The binder covered a mostly helical surface of Fumarase D from Enterobacteriaceae. One target helix ran through the site, with acidic side chains at one end and small or hydrophobic ones further along, while neighboring helices and loops formed the rim.

Target sequence: MLNPGKKHTARFSLMSDNETEDDTDDMIYDEACRIIGQCCLMLASNGSETNRAQLTYQLKRLHWKVMEQTDFSHTGILLAIELLSPPEEGVKH

Starting binder: MRERRIREELELFVEMLEDLPEEVREELRELVRRGDLIRALEIAVDGLSRTSGSYVAYFIAHYFASLISSEGSPAVRRIKRKARKAYLRWRRRS

Here is the predicted structure of the unmutated complex.
Amino acid sequence: MLNPGKKHTARFSLMSDNETEDDTDDMIYDEACRIIGQCCLMLASNGSETNRAQLTYQLKRLHWKVMEQTDFSHTGILLAIELLSPPEEGVKH
Amino acid sequence: MRERRIREELELFVEMLEDLPEEVREELRELVRRGDLIRALEIAVDGLSRTSGSYVAYFIAHYFASLISSEGSPAVRRIKRKARKAYLRWRRRS
């Protein structure tokens, strides 16, 4: 249960928000955001709820379909799923 | 060739921003209707950064910024940067 995860959170006294830890991932991050946004709009246009659980479910299904049809792992979809996962709050009620 | 559905999708997006004040949402609808889509996105992202609102909206703003202008627009880059910052703040608070 105690899994703080490894994160770059050294000193929080007065952190500037200008820094991003993943400069090399900007292109993959952009693609993941695009995928999430598109999925949200598809759910809304179908009258479905757009909450975190529904989004994660649809993205996992999409990942499975892409892997099965193309035999490729899609890193953008995987990152999209990870971005929707809260880092510390998955255990509480 | 592009569909004029971008405005309809943006109208859906504005309806998803339940965390924003109704006054702001009305302004967003007017901007979208007039075709001032970049300004609508700027206001939406700025409003999201001031609330503990829906984290999903940051990603949708990113998506629309990409649709309205293929890369290179300074305004689009600013919108994407603000959305990323807002997401990181949300993730820190949660």
């Amino acid at each position: 249960m105690l899994n703080p995860g490894k994160k770059h959170t050294a000193r929080f006294s007065l952190m500037s928000d200008n820094e991003t830890e993943d400069d090399t991932d900007d292109m993959i991050y952009d693609e993941a955001c695009r995928i999430i946004g598109q999925c949200c709009l598809m759910l809304a246009s179908n009258g479905s709820e757009t909450n975190r659980a529904q989004l994660t479910y649809q993205l996992k299904r999409l990942h499975w379909k892409v892997m099965e049809q193309t035999d490729f792992s899609h890193t953008g979809i995987l990152l999209a799923i990870e971005l929707l996962s809260p880092p510390e709050e998955g255990v509480k009620h | 060739m592009r569909e004029r559905r971008i405005r309809e999708e943006l109208e859906l997006f504005v309806e998803m921003l339940e965390d924003l004040p109704e006054e702001v949402r009305e302004e967003l609808r007017e901007l979208v209707r007039r075709g001032d889509l970049i300004r609508a996105l700027e206001i939406a992202v700025d409003g999201l950064s001031r609330t503990s609102g829906s984290y999903v909206a940051y990603f949708i703003a990113h998506y629309f910024a990409s649709l309205i202008s293929s890369e290179g627009s300074p305004a689009v880059r600013r919108i994407k940067r603000k959305a990323r910052k807002a997401y990181l703040r949300w993730r820190r608070r949660s």

The binder's fourth helix lay across the target's C33, I36, G37, C40 and L41. Its fifth reached the target's D26, Y29, D30 and L83, and its first met the edge near A44 and T50. Every structure and binding effect described here was computed, and none was measured. Each candidate was made by mutating the parent sequence, the best binder up to that point, and was compared with it.

## Candidate 1: R91Y

R91Y, in the binder's fifth helix, was predicted to be neutral. The arginine had only grazed target E82, L83 and P87, and the tyrosine was just as loosely placed beside L83, S85 and P87. Neither seemed to contribute much at this rim position, and the parent sequence stayed.

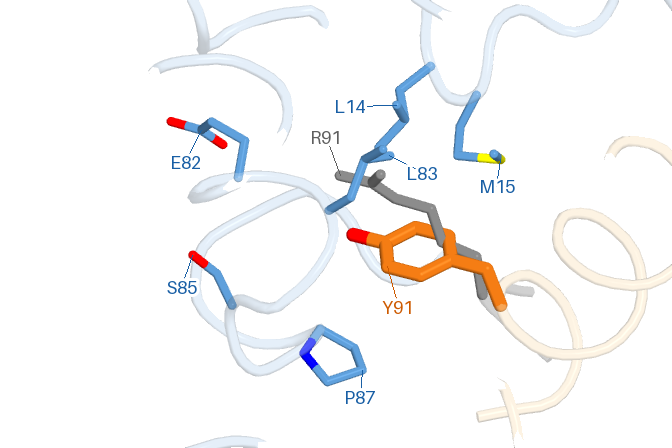
R91Y near target E82, L83, S85 and P87, with the old side chain gray, the new one orange and target residues blue. The close-ups each come from a single predicted structure, whose polar contacts are dashed; the discussion ignores those that don't recur across predictions.

## Candidate 2: I60K, Y63R and Y87V

Combining I60K, Y63R and Y87V gave weaker predicted binding, and the candidate was dropped. It could not be placed reliably on the target. In the parent, binder I60 and Y63 had covered target G37 and L41, while Y87 hydrogen-bonded to the backbone of target L83. Putting two charges on a nonpolar patch was plausibly costly, though the shortened side chain at 87 may have shared the blame.

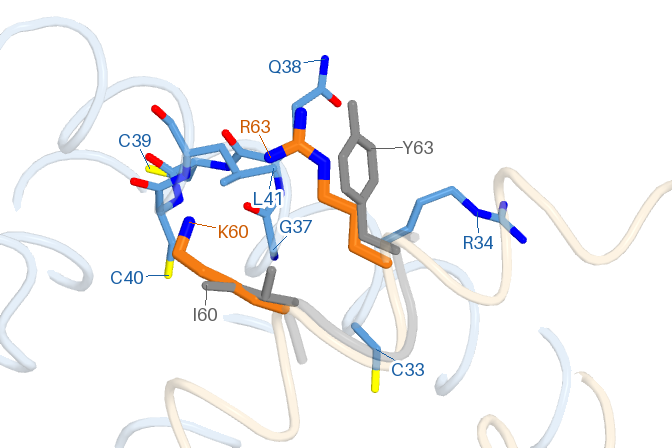
I60K and Y63R laid onto the parent's pose, beside target R34, G37, Q38, C40 and L41.

## Candidate 3: V56M and R84Q

V56M with R84Q was predicted to be harmless but no improvement, so neither was kept. In the fourth helix, methionine retained valine's contacts with target C40 and L55 and extended to T50 and N51. In the fifth, glutamine still rested on target Y29 but gave up the salt bridge to D26. The effects may have cancelled, or both may have been small.

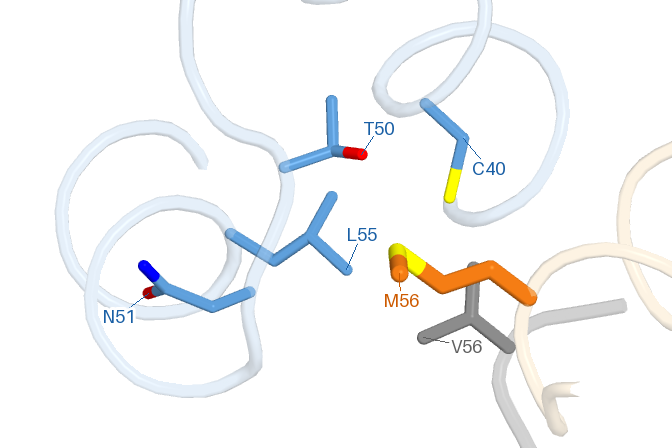
V56M among target C40, T50, N51 and L55.

## Candidate 4: S54D and I60M

Predicted binding was stronger with S54D and I60M, which both entered the parent sequence. Loop position 54 had no stable target contact before or after, and methionine covered the same target G37, C40 and L41 as isoleucine. Its flexible chain may have let the helix settle differently, since binder Y55 gained a hydrogen bond to the backbone of target L84 and binder F59 reached target Y29. Some other packing was lost, however, and neither mutation was tested alone.

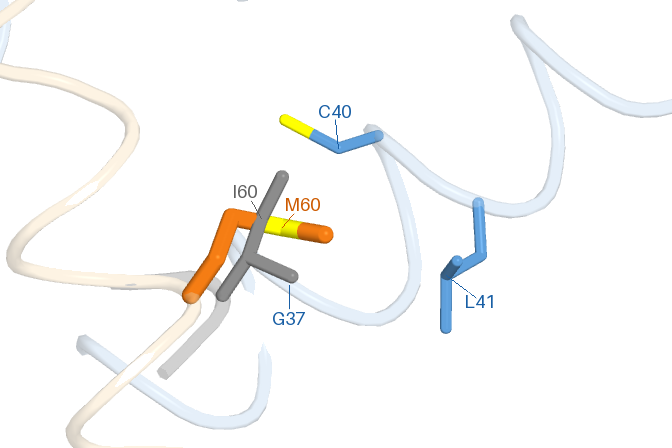
I60M against target G37, C40 and L41.

## Candidate 5: V56H

V56H alone produced a large predicted loss and was set aside. Valine had rested against target L55, whereas the histidine variant had no dependable binding pose. A bigger, more polar ring may have been hard to accommodate in this particular parent, next to the binder's bulky Y55 and F59.

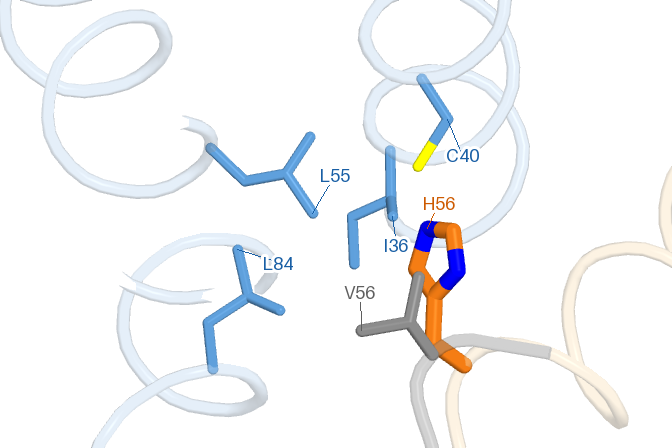
V56H laid onto the parent's pose, near target I36, C40, L55 and L84.

## Candidate 6: S66N and S94Q

The pair S66N and S94Q was predicted to be beneficial and was carried forward. Serine 66, in the fourth helix, had made no lasting contact, but the longer asparagine hydrogen-bonded to target D30, whose carboxylate is a natural partner for an amide. At the binder's C-terminus, glutamine lay against target P87 as serine had. The new bond was an appealing explanation, although the two mutations were not separated.

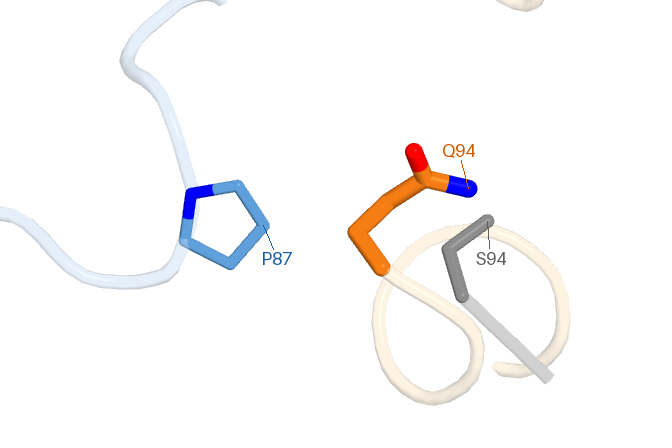
S94Q beside target P87.

## Candidate 7: K80Y and R84F

Together, K80Y and R84F were predicted to be strongly deleterious, leaving the parent unchanged. These fifth-helix residues had formed salt bridges, K80 with target D30 and R84 with target D26, and the variant yielded no trustworthy complex. Aromatic rings probably made poor partners for this acidic patch. Because R84Q had been tolerated in candidate 3, losing the D26 bridge was unlikely to be the whole story.

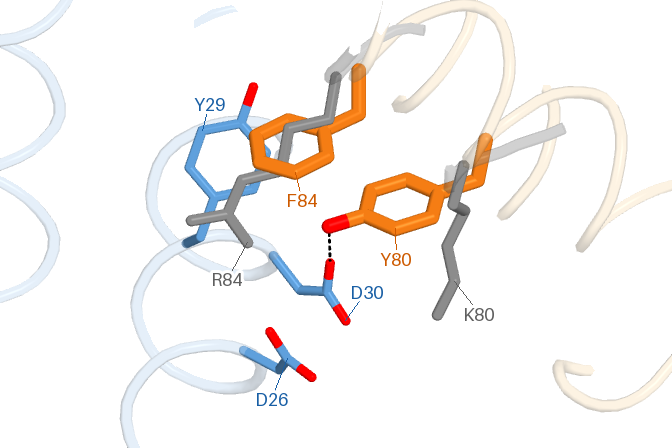
K80Y and R84F near target D26, Y29 and D30.

## Candidate 8: Y55A

Y55A brought a predicted gain and joined the parent sequence. The tyrosine, in the fourth helix, had packed against and hydrogen-bonded to target R52 and L84, while alanine made no persistent contact. With the ring gone, binder D54 formed a salt bridge to target R52 and binder W90 packed against that same arginine. The tyrosine had apparently stood in the way of better partners, so even a well-connected residue could be worth removing.

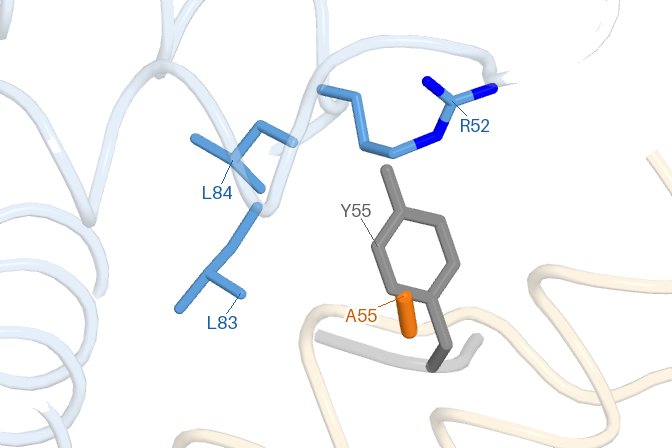
Y55A near target R52, L83 and L84.

## Candidate 9: E9N and A86G

E9N and A86G were jointly predicted to be helpful, and both were kept. Asparagine touched target L41 from the first helix, as glutamate had, and position 86 in the fifth helix had no regular target contact either way. Removing a charge beside a leucine may have helped. Still, the contacts did not explain the result, especially as binder D54 lost its salt bridge to target R52.

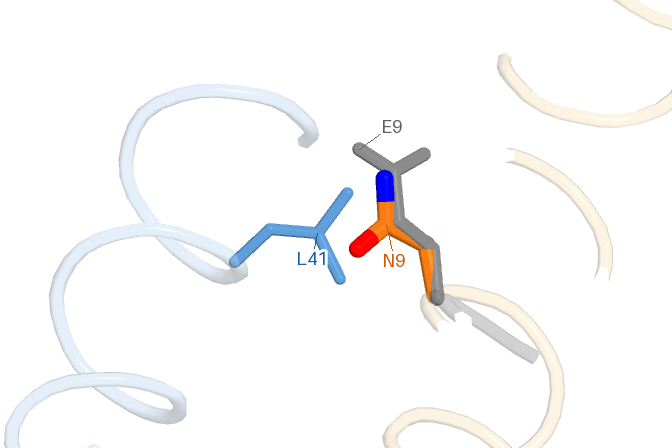
E9N beside target L41.

## Candidate 10: R4E, L12R and A40V

Predicted binding was essentially unchanged by R4E, L12R and A40V, and the parent stayed. Binder positions 4 and 40 made no sustained contact before or after. At position 12, in the first helix, a glancing contact with target L41 became equally faint ones with A44 and S45. Binder Y63 regained target L41 and binder R91 bonded to the backbone of target E82, with no evident net benefit.

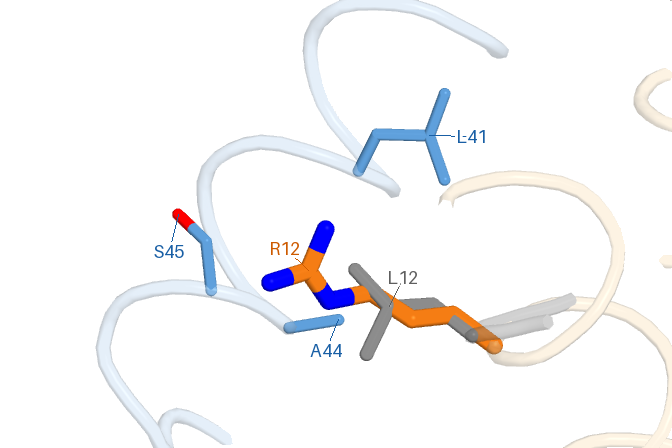
L12R near target L41, A44 and S45.

## Candidate 11: L12R and V56H

Pairing L12R with V56H led to a predicted loss, so the candidate was discarded. Arginine leaned on target A44, and histidine added target C40 to valine's contact with L55 but formed no hydrogen bond. Meanwhile binder M16 lost target C40, and binder M60 lost target G37. Since L12R had been part of a neutral candidate, the likelier cause was a histidine that disturbed nearby packing without satisfying its polar ring.

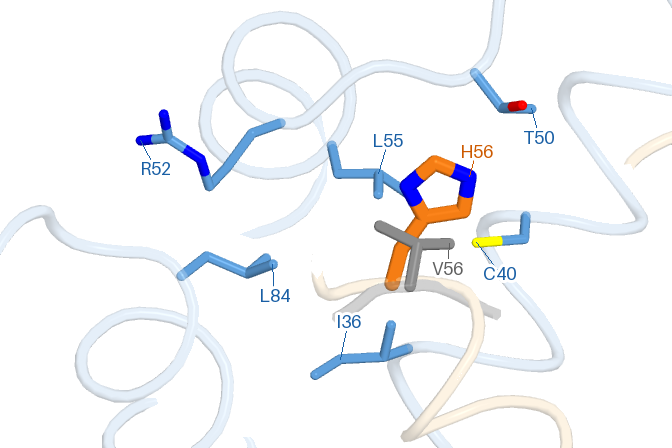
V56H among target I36, C40, T50, R52, L55 and L84.

## Candidate 12: A55K and F64Y

With A55K and F64Y, predicted binding was much weaker, and neither was retained. No convincing pose emerged. Alanine had barely reached target R52, so lysine would have returned bulk to that spot and set one positive charge near another. Tyrosine added a hydroxyl to a fourth-helix ring that had packed on the hydrophobic target L41. Either could have been responsible.

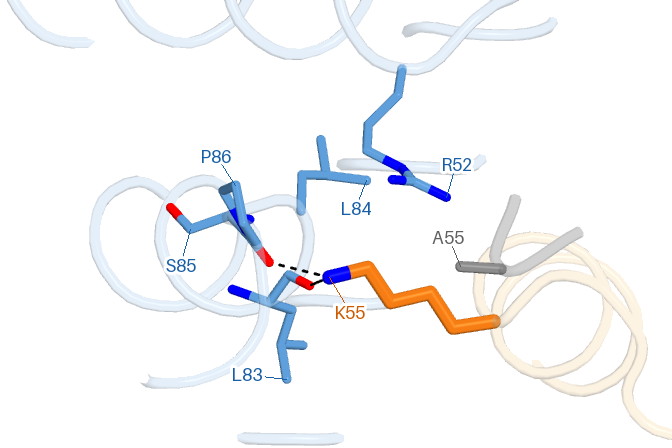
A55K near target R52, L83, L84, S85 and P86.

## Candidate 13: Y63I and Y87M

Y63I plus Y87M was predicted to be very harmful and went no further. Binder Y63 had spread across target R34, G37 and Q38, and binder Y87 had hydrogen-bonded to the backbone of target L83. The variant's placement was uncertain, but isoleucine lacks the flat ring that can lie over a glycine, and a methionine side chain cannot donate that bond. The two possible costs could not be told apart.

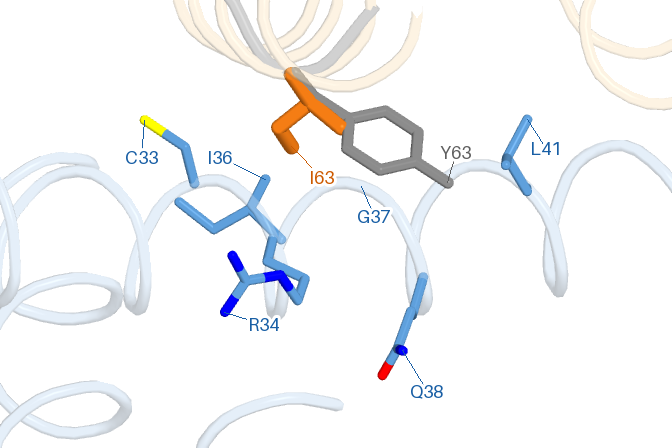
Y63I beside target C33, R34, G37, Q38 and L41.

## Candidate 14: D54P and Q94M

A large predicted loss followed D54P and Q94M, and the parent stood. Aspartate had been only loosely in touch with target R52, while the terminal glutamine packed on target P87 and bonded through its backbone to target H93. The variant had no reliable pose to inspect. Proline may have distorted the loop leading into the fourth helix, besides removing a charge complementary to R52, but Q94M could also have mattered.

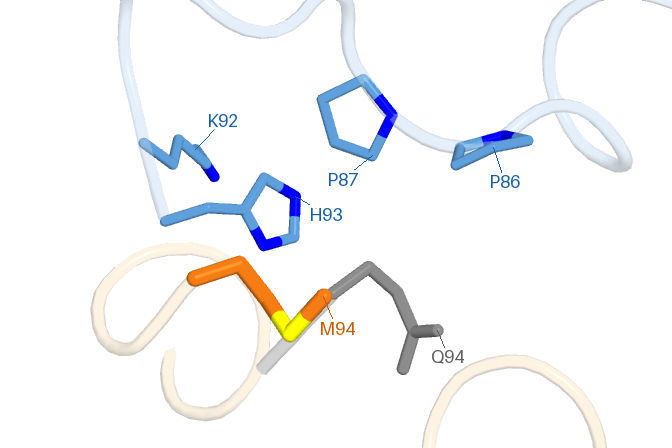
Q94M laid onto the parent's pose, near target P86, P87, K92 and H93.

## Candidate 15: V56A and Q94S

V56A and Q94S made predicted binding far weaker and were rejected. Alanine only brushed target C40 and L55, where valine had packed against L55. Serine scarcely reached target P87, and the backbone bond to target H93 disappeared. Binder M60 also slipped off target G37. Shortening both side chains seemed to leave the interface underfilled.

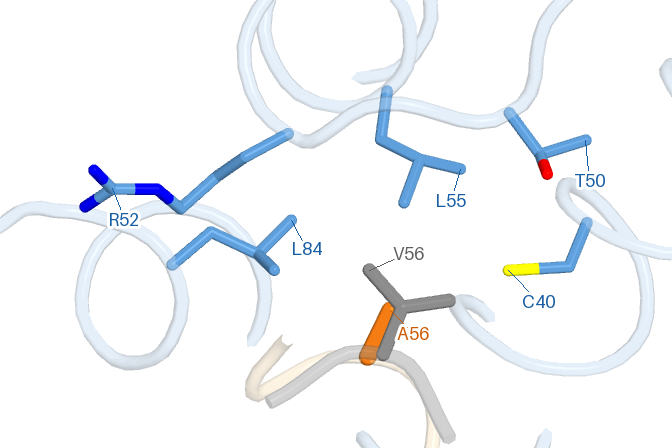
V56A near target C40, T50, R52, L55 and L84.

## Candidate 16: M60L and N66Y

The combination of M60L and N66Y was predicted to be highly deleterious, so both were left behind. Leucine touched the same target G37, C40 and L41 as methionine. Tyrosine, however, traded asparagine's hydrogen bond with target D30 for packing against R34. That pointed toward position 66, although a poorer fit of the branched leucine could not be excluded.

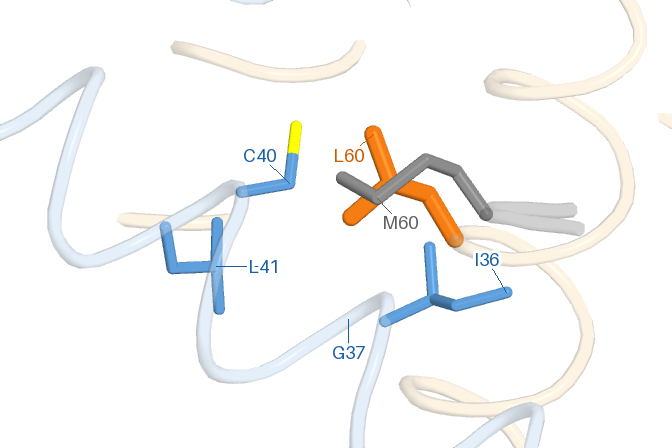
M60L against target I36, G37, C40 and L41.

## Candidate 17: V56H, F59I and Y87R

V56H, F59I and Y87R together gave a predicted gain and became the new parent sequence. This time histidine hydrogen-bonded to the backbone of target T50 and packed against N51, R52 and L55. Isoleucine kept phenylalanine's contacts with target C33, I36 and L83 but not L84, and arginine preserved tyrosine's bond to the L83 backbone. Binder D54 recovered its salt bridge to target R52, and binder Y63 added target C33 and L41.

The smaller residue at 59 may have let the histidine settle where it could bond, which would fit the earlier losses with V56H beside F59. No candidate isolated that effect.

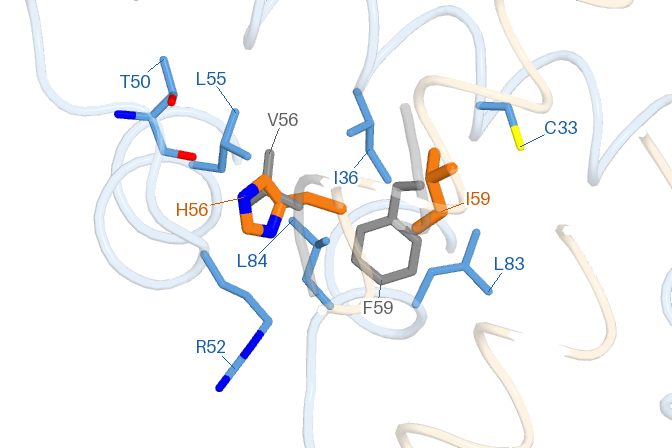
F59I and V56H among target C33, I36, T50, R52, L55, L83 and L84.

## What the target wanted

Candidate 17 was the best design overall, with a confidently modelled interface and far stronger predicted binding than the starting binder. It carried E9N, S54D, Y55A, V56H, F59I, M60M's parent change I60M, S66N, A86G, Y87R and S94Q.

Final binder: MRERRIRENLELFVEMLEDLPEEVREELRELVRRGDLIRALEIAVDGLSRTSGDAHAYIMAHYFANLISSEGSPAVRRIKRKARKGRLRWRRRQ

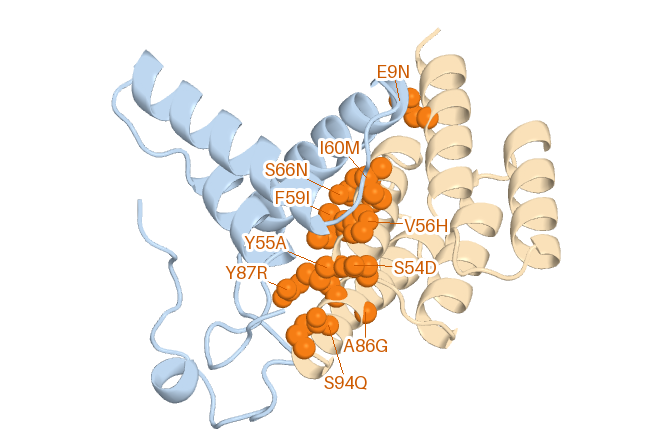
The final complex, with the target pale blue, the binder pale orange and side chains that differ from the start shown as orange spheres.

The predictions favored a largely nonpolar center on the binder's fourth helix, with I59, M60, Y63 and F64 covering the target from C33 to L41. Around it, they favored hydrogen-bond donors and positive charge facing target D26 and D30, supplied in the final complex by binder H62, N66 and R84. At binder position 87, tyrosine and arginine could each donate a bond to the backbone of target L83.

Near target R52, the predictions favored a small residue at binder position 55, leaving room for the binder's acidic D54 and aromatic W90. Position 56 appeared to need enough bulk to reach target L55, and histidine was favored only alongside I59 and R87. Glutamine at the binder's end suited target P86 and P87.

The choices to avoid, mostly inferred from combined mutations, were charges at binder positions 60 and 63, loss of the ring at 63 or the donor at 87, aromatics at 66, 80 and 84, proline at 54, a large or positive residue at 55, and alanine at 56.